Ranking minibinder variants against YtxJ

A lone cysteine sat in a loop of the binding site on YtxJ, a bacillithiol system redox-active protein from Flavobacteriaceae. It shared that surface with arginines, histidines and a few hydrophobic side chains, which a 65-residue minibinder faced mainly through its first two helices. All structures and outcomes described here were model predictions, and none was tested experimentally.

Target sequence: MGILKSLFGSSEASKPKNNLNWIALNSIEQLDEIEQKSNSKYQAIFKHSTRCGISSGVLRQFERQEDTGEVDFYLLDLLSFRQISEEITSKFGVMHQSPQLIVLKDGAVVAHGSHYDIMSVKI

Starting binder sequence: DRVFYMMDQIIQAYYILVGPDSEFIRKAYEIEYDLLHSGLSDEEIMEIFLKRMAELYEEWKRENQ

Folding the sequences together gives this model.
């Protein structure tokens, strides 16, 4: 049980590393919380399209970065939560693109990027 | 929300063709936004979207030859 199961479990765990503690963005009310928390700490929203090759590739690369504890990272599943993406546009004034990273500080968007430009956004 | 997802994938395909041309990409997402708020059926949205993207791409090609 122990050694053999451990060995197989280790092989099954060879998936790409994710170094970030993602917070699921799954309600409109969280956008108000994000805006308020941005007064003390950077808030990053990653809009992700599951089943989309560019989005999945960019997400995998983005989540390999070191989590310094200086940013809250939110993950938005666009397949499930289109309405939240629409509210982000209404509330923060950034037109939807996919994939998209939006960074807030002090109640304002301080950076955003889409597609491969996400990899150049400095938080 | 399958049509939203498919339009995003199609815009990403055009992004590969035109590169990081911010004006083209901005116009593409505006078309998507307008269609999602049009009240049309998913089939009508996709038909119009494909036509509008082809027209936008032809315009882009004329400007970038």
């Amino acid at each position: 049980m122990g050694i053999l199961k451990s060995l197989f479990g280790s092989s099954e765990a060879s998936k790409p590393k994710n170094n970030l503690n993602w917070i699921a963005l799954n309600s409109i009310e969280q956008l108000d919380e994000i805006e308020q928390k941005s007064n003390s700490k950077y808030q990053a929203i990653f809009k992700h399209s599951t089943r989309c090759g560019i989005s999945s590739g960019v997400l995998r690369q983005f989540e390999r970065q070191e989590d310094t504890g200086e940013v809250d990272f939110y993950l938005l599943d666009l397949l499930s939560f289109r309405q939240i993406s629409e509210e982000i546009t209404s509330k923060f004034g950034v037109m939807h693109q996919s994939p998209q990273l939006i960074v807030l500080k002090d109640g304002a968007v301080v950076a955003h990027g889409s597609h491969y430009d996400i990899m150049s956004v400095k938080i | 929300d399958r049509v939203f997802y498919m339009m995003d994938q199609i815009i990403q395909a055009y992004y590969i063709l035109v590169g990081p041309d911010s004006e083209f990409i901005r116009k593409a997402y505006e078309i998507e936004y307008d269609l999602l708020h049009s009240g049309l059926s998913d089939e009508e949205i996709m038909e119009i979207f494909l036509k509008r993207m082809a027209e936008l791409y032809e315009e882009w090609k004329r400007e970038n030859q």

The first variant carried I25T, in helix 2 of the binder, where the isoleucine only grazed target Q97 and H115. Predicted affinity went up. The threonine stayed just as marginally in contact with the same residues, so the contacts did not explain the gain, although a smaller, more polar side chain may have suited those polar neighbours. This variant became the current lead.

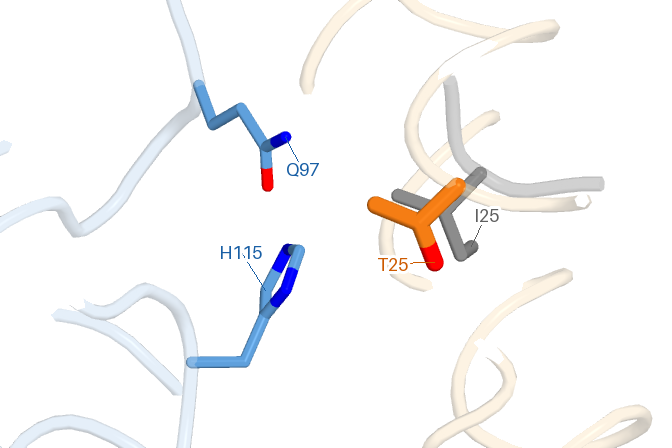
I25T beside target Q97 and H115, with the old side chain in gray, the new one in orange and target residues in blue. Dashes in these pictures mark polar contacts in a single prediction; the text goes by what most predictions agree on, which may be fewer bonds.

Y5E changed a helix 1 tyrosine that lay against target R51 and L79 and hydrogen-bonded to the R51 backbone. The modelled complex was likely no tighter or looser than with the current lead. Glutamate kept the packing against both residues without the hydrogen bond, suggesting that the ring was dispensable, or that a negative charge near the arginine made up for its loss. Y5 was retained.

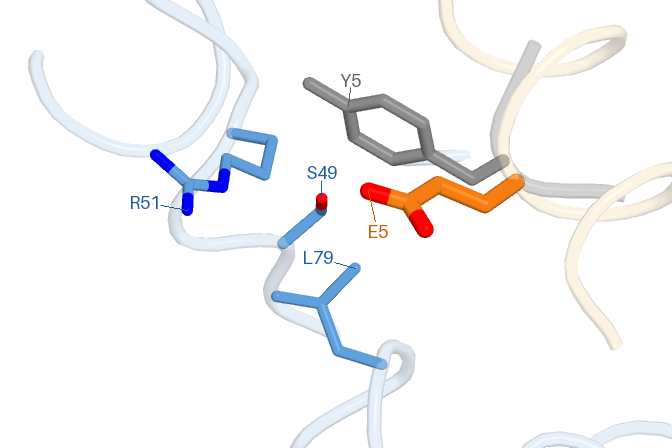
Y5E with target S49, R51 and L79.

E32Y/Y33D altered adjacent positions in helix 2, where E32 brushed target H96 and Y33 rested on target M95. Against the current lead, the pair was predicted to make a far poorer binder, and it was dropped. The variant could not be placed reliably on the target, so its contacts were unknown. Bulk near the histidine or a charge beside the methionine could each have been responsible.

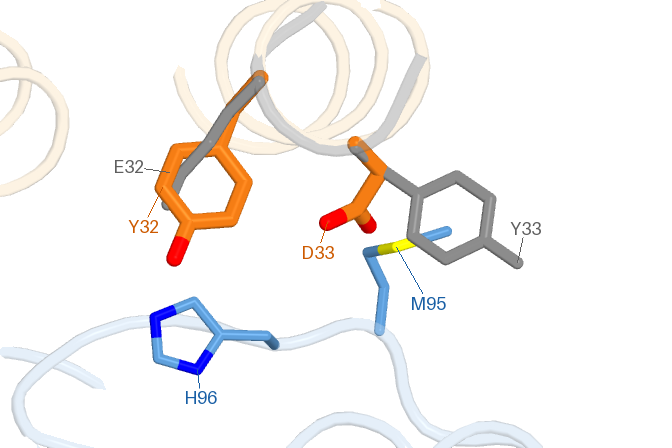
E32Y/Y33D laid onto the current lead's pose, with target M95 and H96.

Y15Q replaced the helix 1 tyrosine that leaned on target H115 and Y116. Compared with the current lead, it produced much looser predicted binding, with no dependable bound arrangement. Glutamine can form hydrogen bonds but lacks a broad aromatic face, which these target rings probably favored. Y15 stayed.

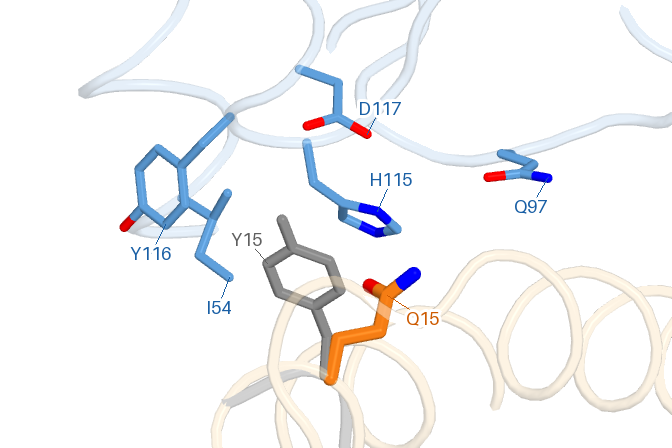
Y15Q overlaid on the current lead's pose, near target I54, H115 and Y116.

F4Y/Y15E combined two helix 1 mutations. F4 had been nestled against target R82 and H96, and Y15 against target H115 and Y116. Introduced into the current lead, the pair produced a large loss in computed binding and was set aside. No trustworthy complex emerged. Removing the ring at position 15 may have been enough, given Y15Q, so the added hydroxyl at position 4 could not be judged.

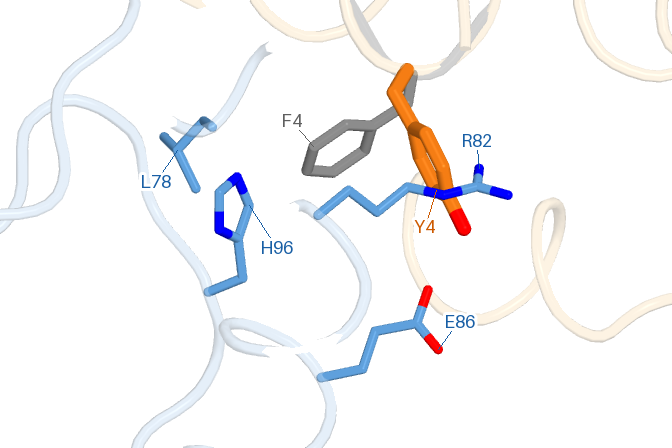
F4Y superimposed on the current lead's pose, with target L78, R82, E86 and H96.

Y29F/L36F lay in helix 2. Y29 packed against target H96, Q97 and H115 and hydrogen-bonded to H115 and the S98 backbone, while L36 just reached target R82. Predicted affinity for this variant fell sharply, and its position on the target was uncertain. Phenylalanine lacks the hydroxyl through which a tyrosine side chain makes hydrogen bonds, a plausible cause, but the larger residue at position 36 could also have interfered. Neither mutation was kept.

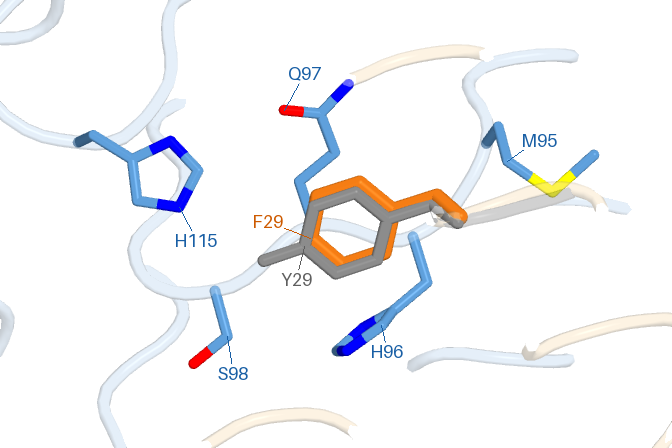
Y29F laid onto the current lead's pose, among target M95, H96, Q97, S98 and H115.

E32H changed only the helix 2 glutamate that skimmed target H96. The modelled complex was likely far looser than with the current lead, and no reliable binding geometry was found. So faint an original contact did not explain so large a loss. The negative charge may have mattered near the target's histidines and arginines, which would also fit the result for E32Y/Y33D. E32 was retained.

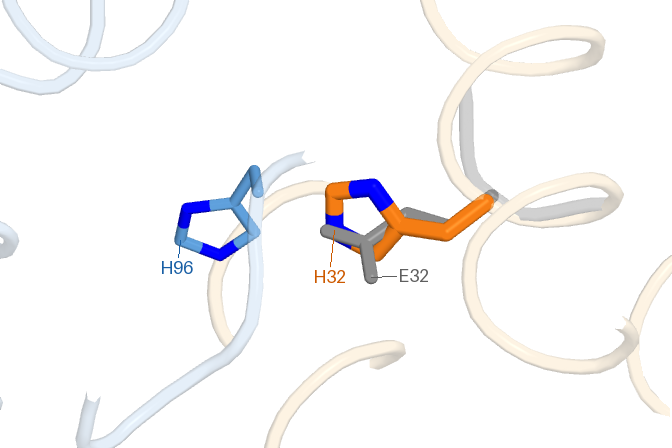
E32H overlaid on the current lead's pose, next to target H96.

Y5F/I16V trimmed two helix 1 side chains. Y5 contacted target R51 and L79, with its hydrogen bond to the R51 backbone, and I16 touched target I54. The pair was predicted to leave the binder about as good as the current lead, which stayed in place. F5 preserved the packing without the hydrogen bond, V16 made no persistent contact, and binder Q12 also lost touch with target I54. Together with Y5E, this suggested that the hydrogen bond from position 5 contributed little.

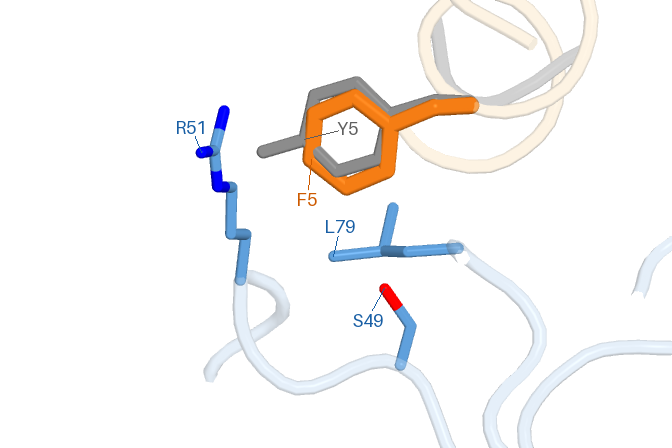
Y5F with target S49, R51 and L79.

Q12H involved the helix 1 residue facing the cysteine. Q12 sat against target C52 and I54 and hydrogen-bonded to both the backbone and side chain of target S98. Compared with the current lead, histidine produced roughly equivalent predicted binding. It packed against C52, I54 and S98 and kept the backbone hydrogen bond, while binder D8 lost its packing with S98 and binder I16 with I54. Another polar side chain could apparently do much of the same job. The mutation was not carried forward.

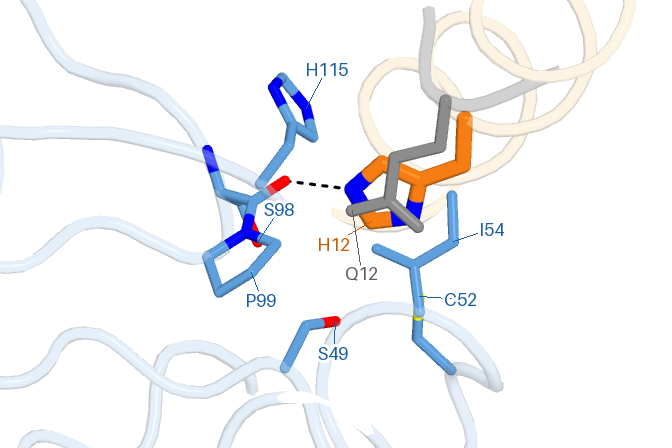
Q12H among target residues including C52, I54 and S98.

Q12L/E32N put leucine at that same position by target C52, I54 and S98, and a neutral amide where E32 lightly met target H96. Introduced into the current lead, the pair produced a large predicted loss in binding and was discarded. The complex was too uncertain to inspect. A leucine side chain cannot hydrogen-bond to S98, but E32H had already shown position 32 to be sensitive, so either mutation could have accounted for the loss.

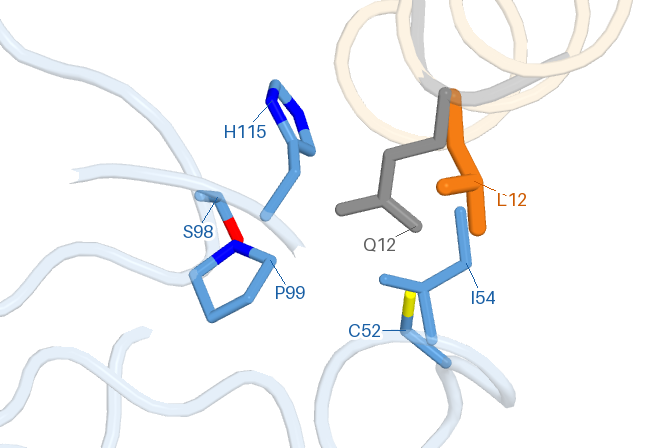
Q12L superimposed on the current lead's pose, near target C52, I54 and S98.

P20G/S22K changed a loop proline and a serine early in helix 2, neither of which had any lasting contact with the target. Predicted affinity went up. K22 formed a salt bridge with target D117, G20 still made no consistent contact, and binder D8 gained packing against target H96. The new charge pair was the most evident explanation, though a more flexible loop may have helped, and the mutations were not tried separately. Both joined I25T in the current lead.

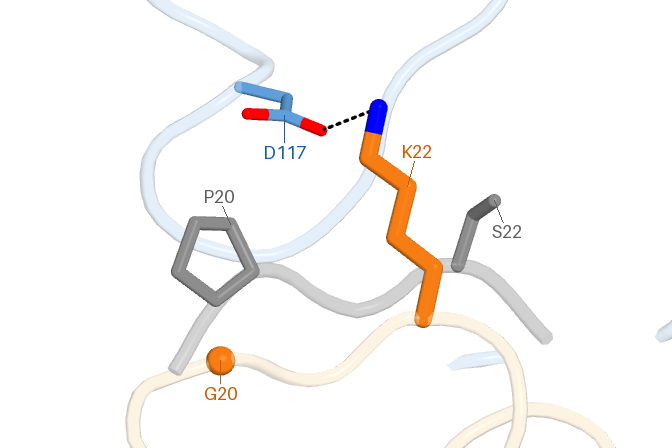
P20G/S22K with target D117.

D8E lengthened a helix 1 aspartate that hydrogen-bonded to target H96 and lay against H96 and S98. The modelled complex was likely much tighter than with the current lead. E8 kept the hydrogen bond but not the packing, and the surrounding interface shifted. Binder F4 exchanged its contact with target H96 for one with L79, and binder L36 settled against target R82. Meanwhile, binder Q12 lost its bond to the target S98 side chain, and binder Y15 left target Y116. The extra methylene may have let the carboxylate hold H96 while the helices seated more favorably. D8E was added to the current lead.

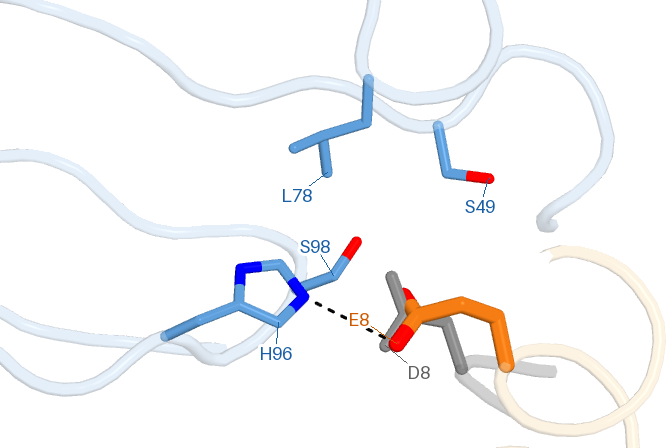
D8E with target S49, L78, H96 and S98.

Y15T revisited the helix 1 tyrosine, which now rested on target I54 and H115. Against the current lead, it was predicted to make a far poorer binder, and no credible placement was obtained. Threonine is short and branched, probably unable to cover the same surface and less comfortable in a helix. As with glutamine and glutamate here, the missing aromatic ring was the likely problem. Y15 was kept.

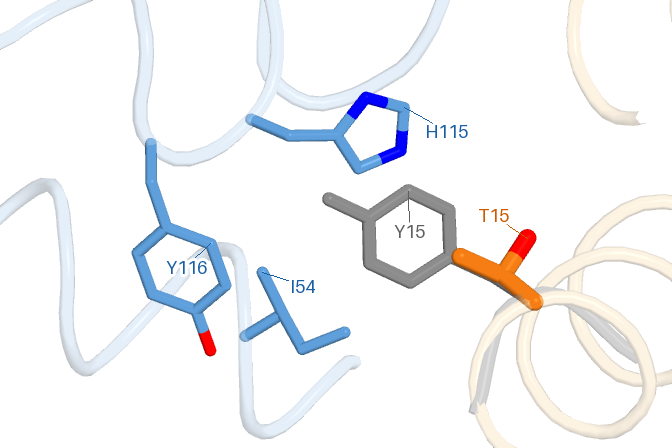
Y15T laid onto the current lead's pose, with target I54, H115 and Y116.

E30Q neutralized a helix 2 glutamate that had no regular partner on the target. Compared with the current lead, it produced essentially equivalent computed binding. Q30 made only glancing contact with target M95, consistent with a peripheral position where charge mattered little. It was not adopted.

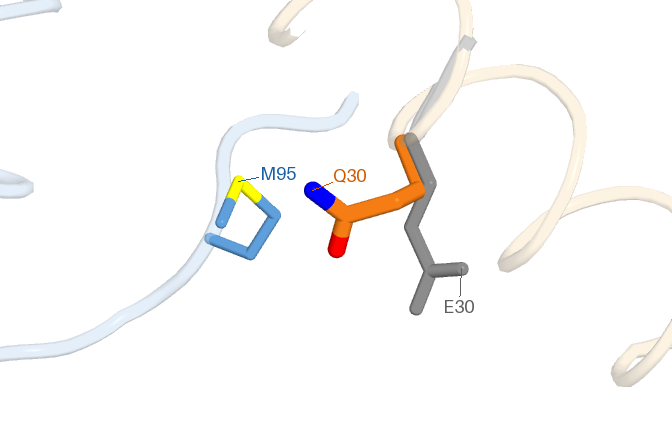
E30Q beside target M95.

Y29S shortened the helix 2 tyrosine that, in the current lead, lay along target H96 and Q97 and hydrogen-bonded to the S98 backbone. Introducing it produced a large loss in predicted binding. Serine bonded to the H96 backbone instead, and the ring's packing disappeared. Elsewhere, binder Q12 gained a hydrogen bond to the target I54 backbone, and binder Y15 and H37 met target Y116 and E86, respectively, while binder D1 lost its packing against target R82. The new contacts apparently could not replace a ring that held its hydroxyl out to S98, a reading that also fitted Y29F/L36F. Y29 stayed.

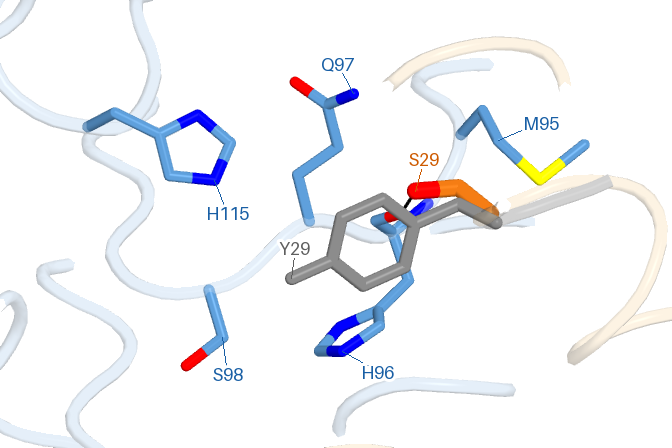
Y29S among target M95, H96, Q97, S98 and H115.

F4G removed the helix 1 side chain tucked against target L79 and R82. Predicted affinity dropped steeply. G4 scarcely reached R82, and that arginine lost its packing with binder D1 and L36, along with its salt bridge to D1. It paired with binder E8 and E32 instead, while binder Y33 gained contact with target T89. The phenyl ring had probably both buried hydrophobic surface and organized the contacts around R82, and glycine may also have weakened the helix. F4 was retained.

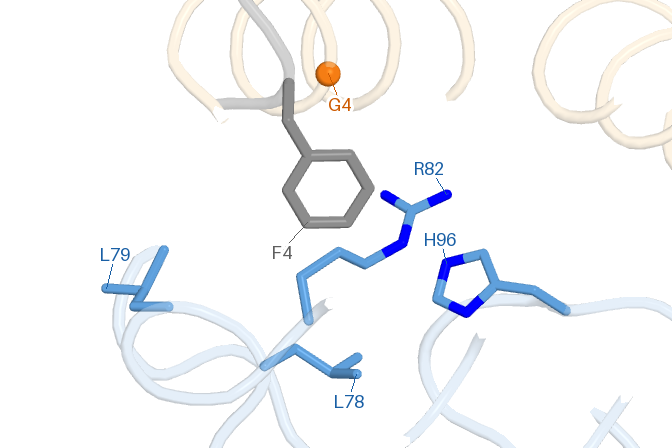
F4G with target L78, L79, R82 and H96.

The best design overall carried D8E/P20G/S22K/I25T. It was predicted to bind far better than the starting binder, and its interface was modelled with confidence.

Final binder sequence: DRVFYMMEQIIQAYYILVGGDKEFTRKAYEIEYDLLHSGLSDEEIMEIFLKRMAELYEEWKRENQ

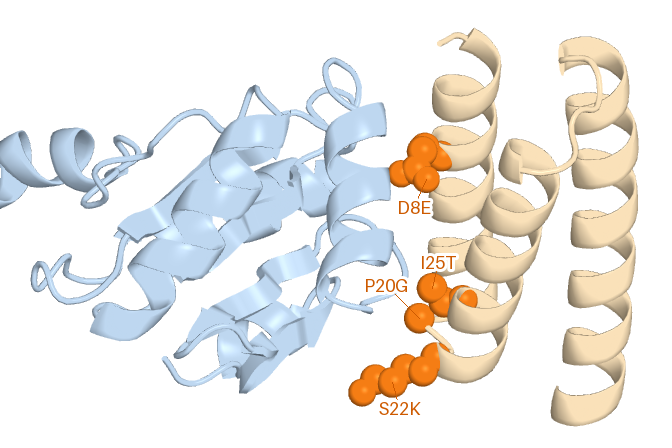
The whole final complex, with the target in pale blue, the binder in pale orange and the side chains that differ from the start as orange spheres.

Taken together, the predictions favored a binder built around aromatic side chains: F4 against target L79 and R82, Y15 against target I54 and H115, and Y29 along target H96 and Q97, with a hydrogen bond to the S98 backbone. They strongly preferred glutamate to aspartate at binder position 8, facing target H96, and preferred threonine to isoleucine at position 25. They also favored a lysine at position 22 opposite target D117, at least alongside G20. Binder D1 and L36 on target R82, binder Y33 on target M95 and binder Q9 on the target R51 backbone completed the interface, though their individual contributions were not isolated.

The predictions allowed some freedom at binder position 5, which took tyrosine, phenylalanine or glutamate, at position 12, which took glutamine or histidine beside target C52, and at position 30, which did not need its charge. They argued against exchanging the rings at positions 4, 15 and 29 for smaller, nonaromatic residues, and against replacing E32, since every variant lacking that glutamate was predicted to bind far more weakly despite how little it touched the target.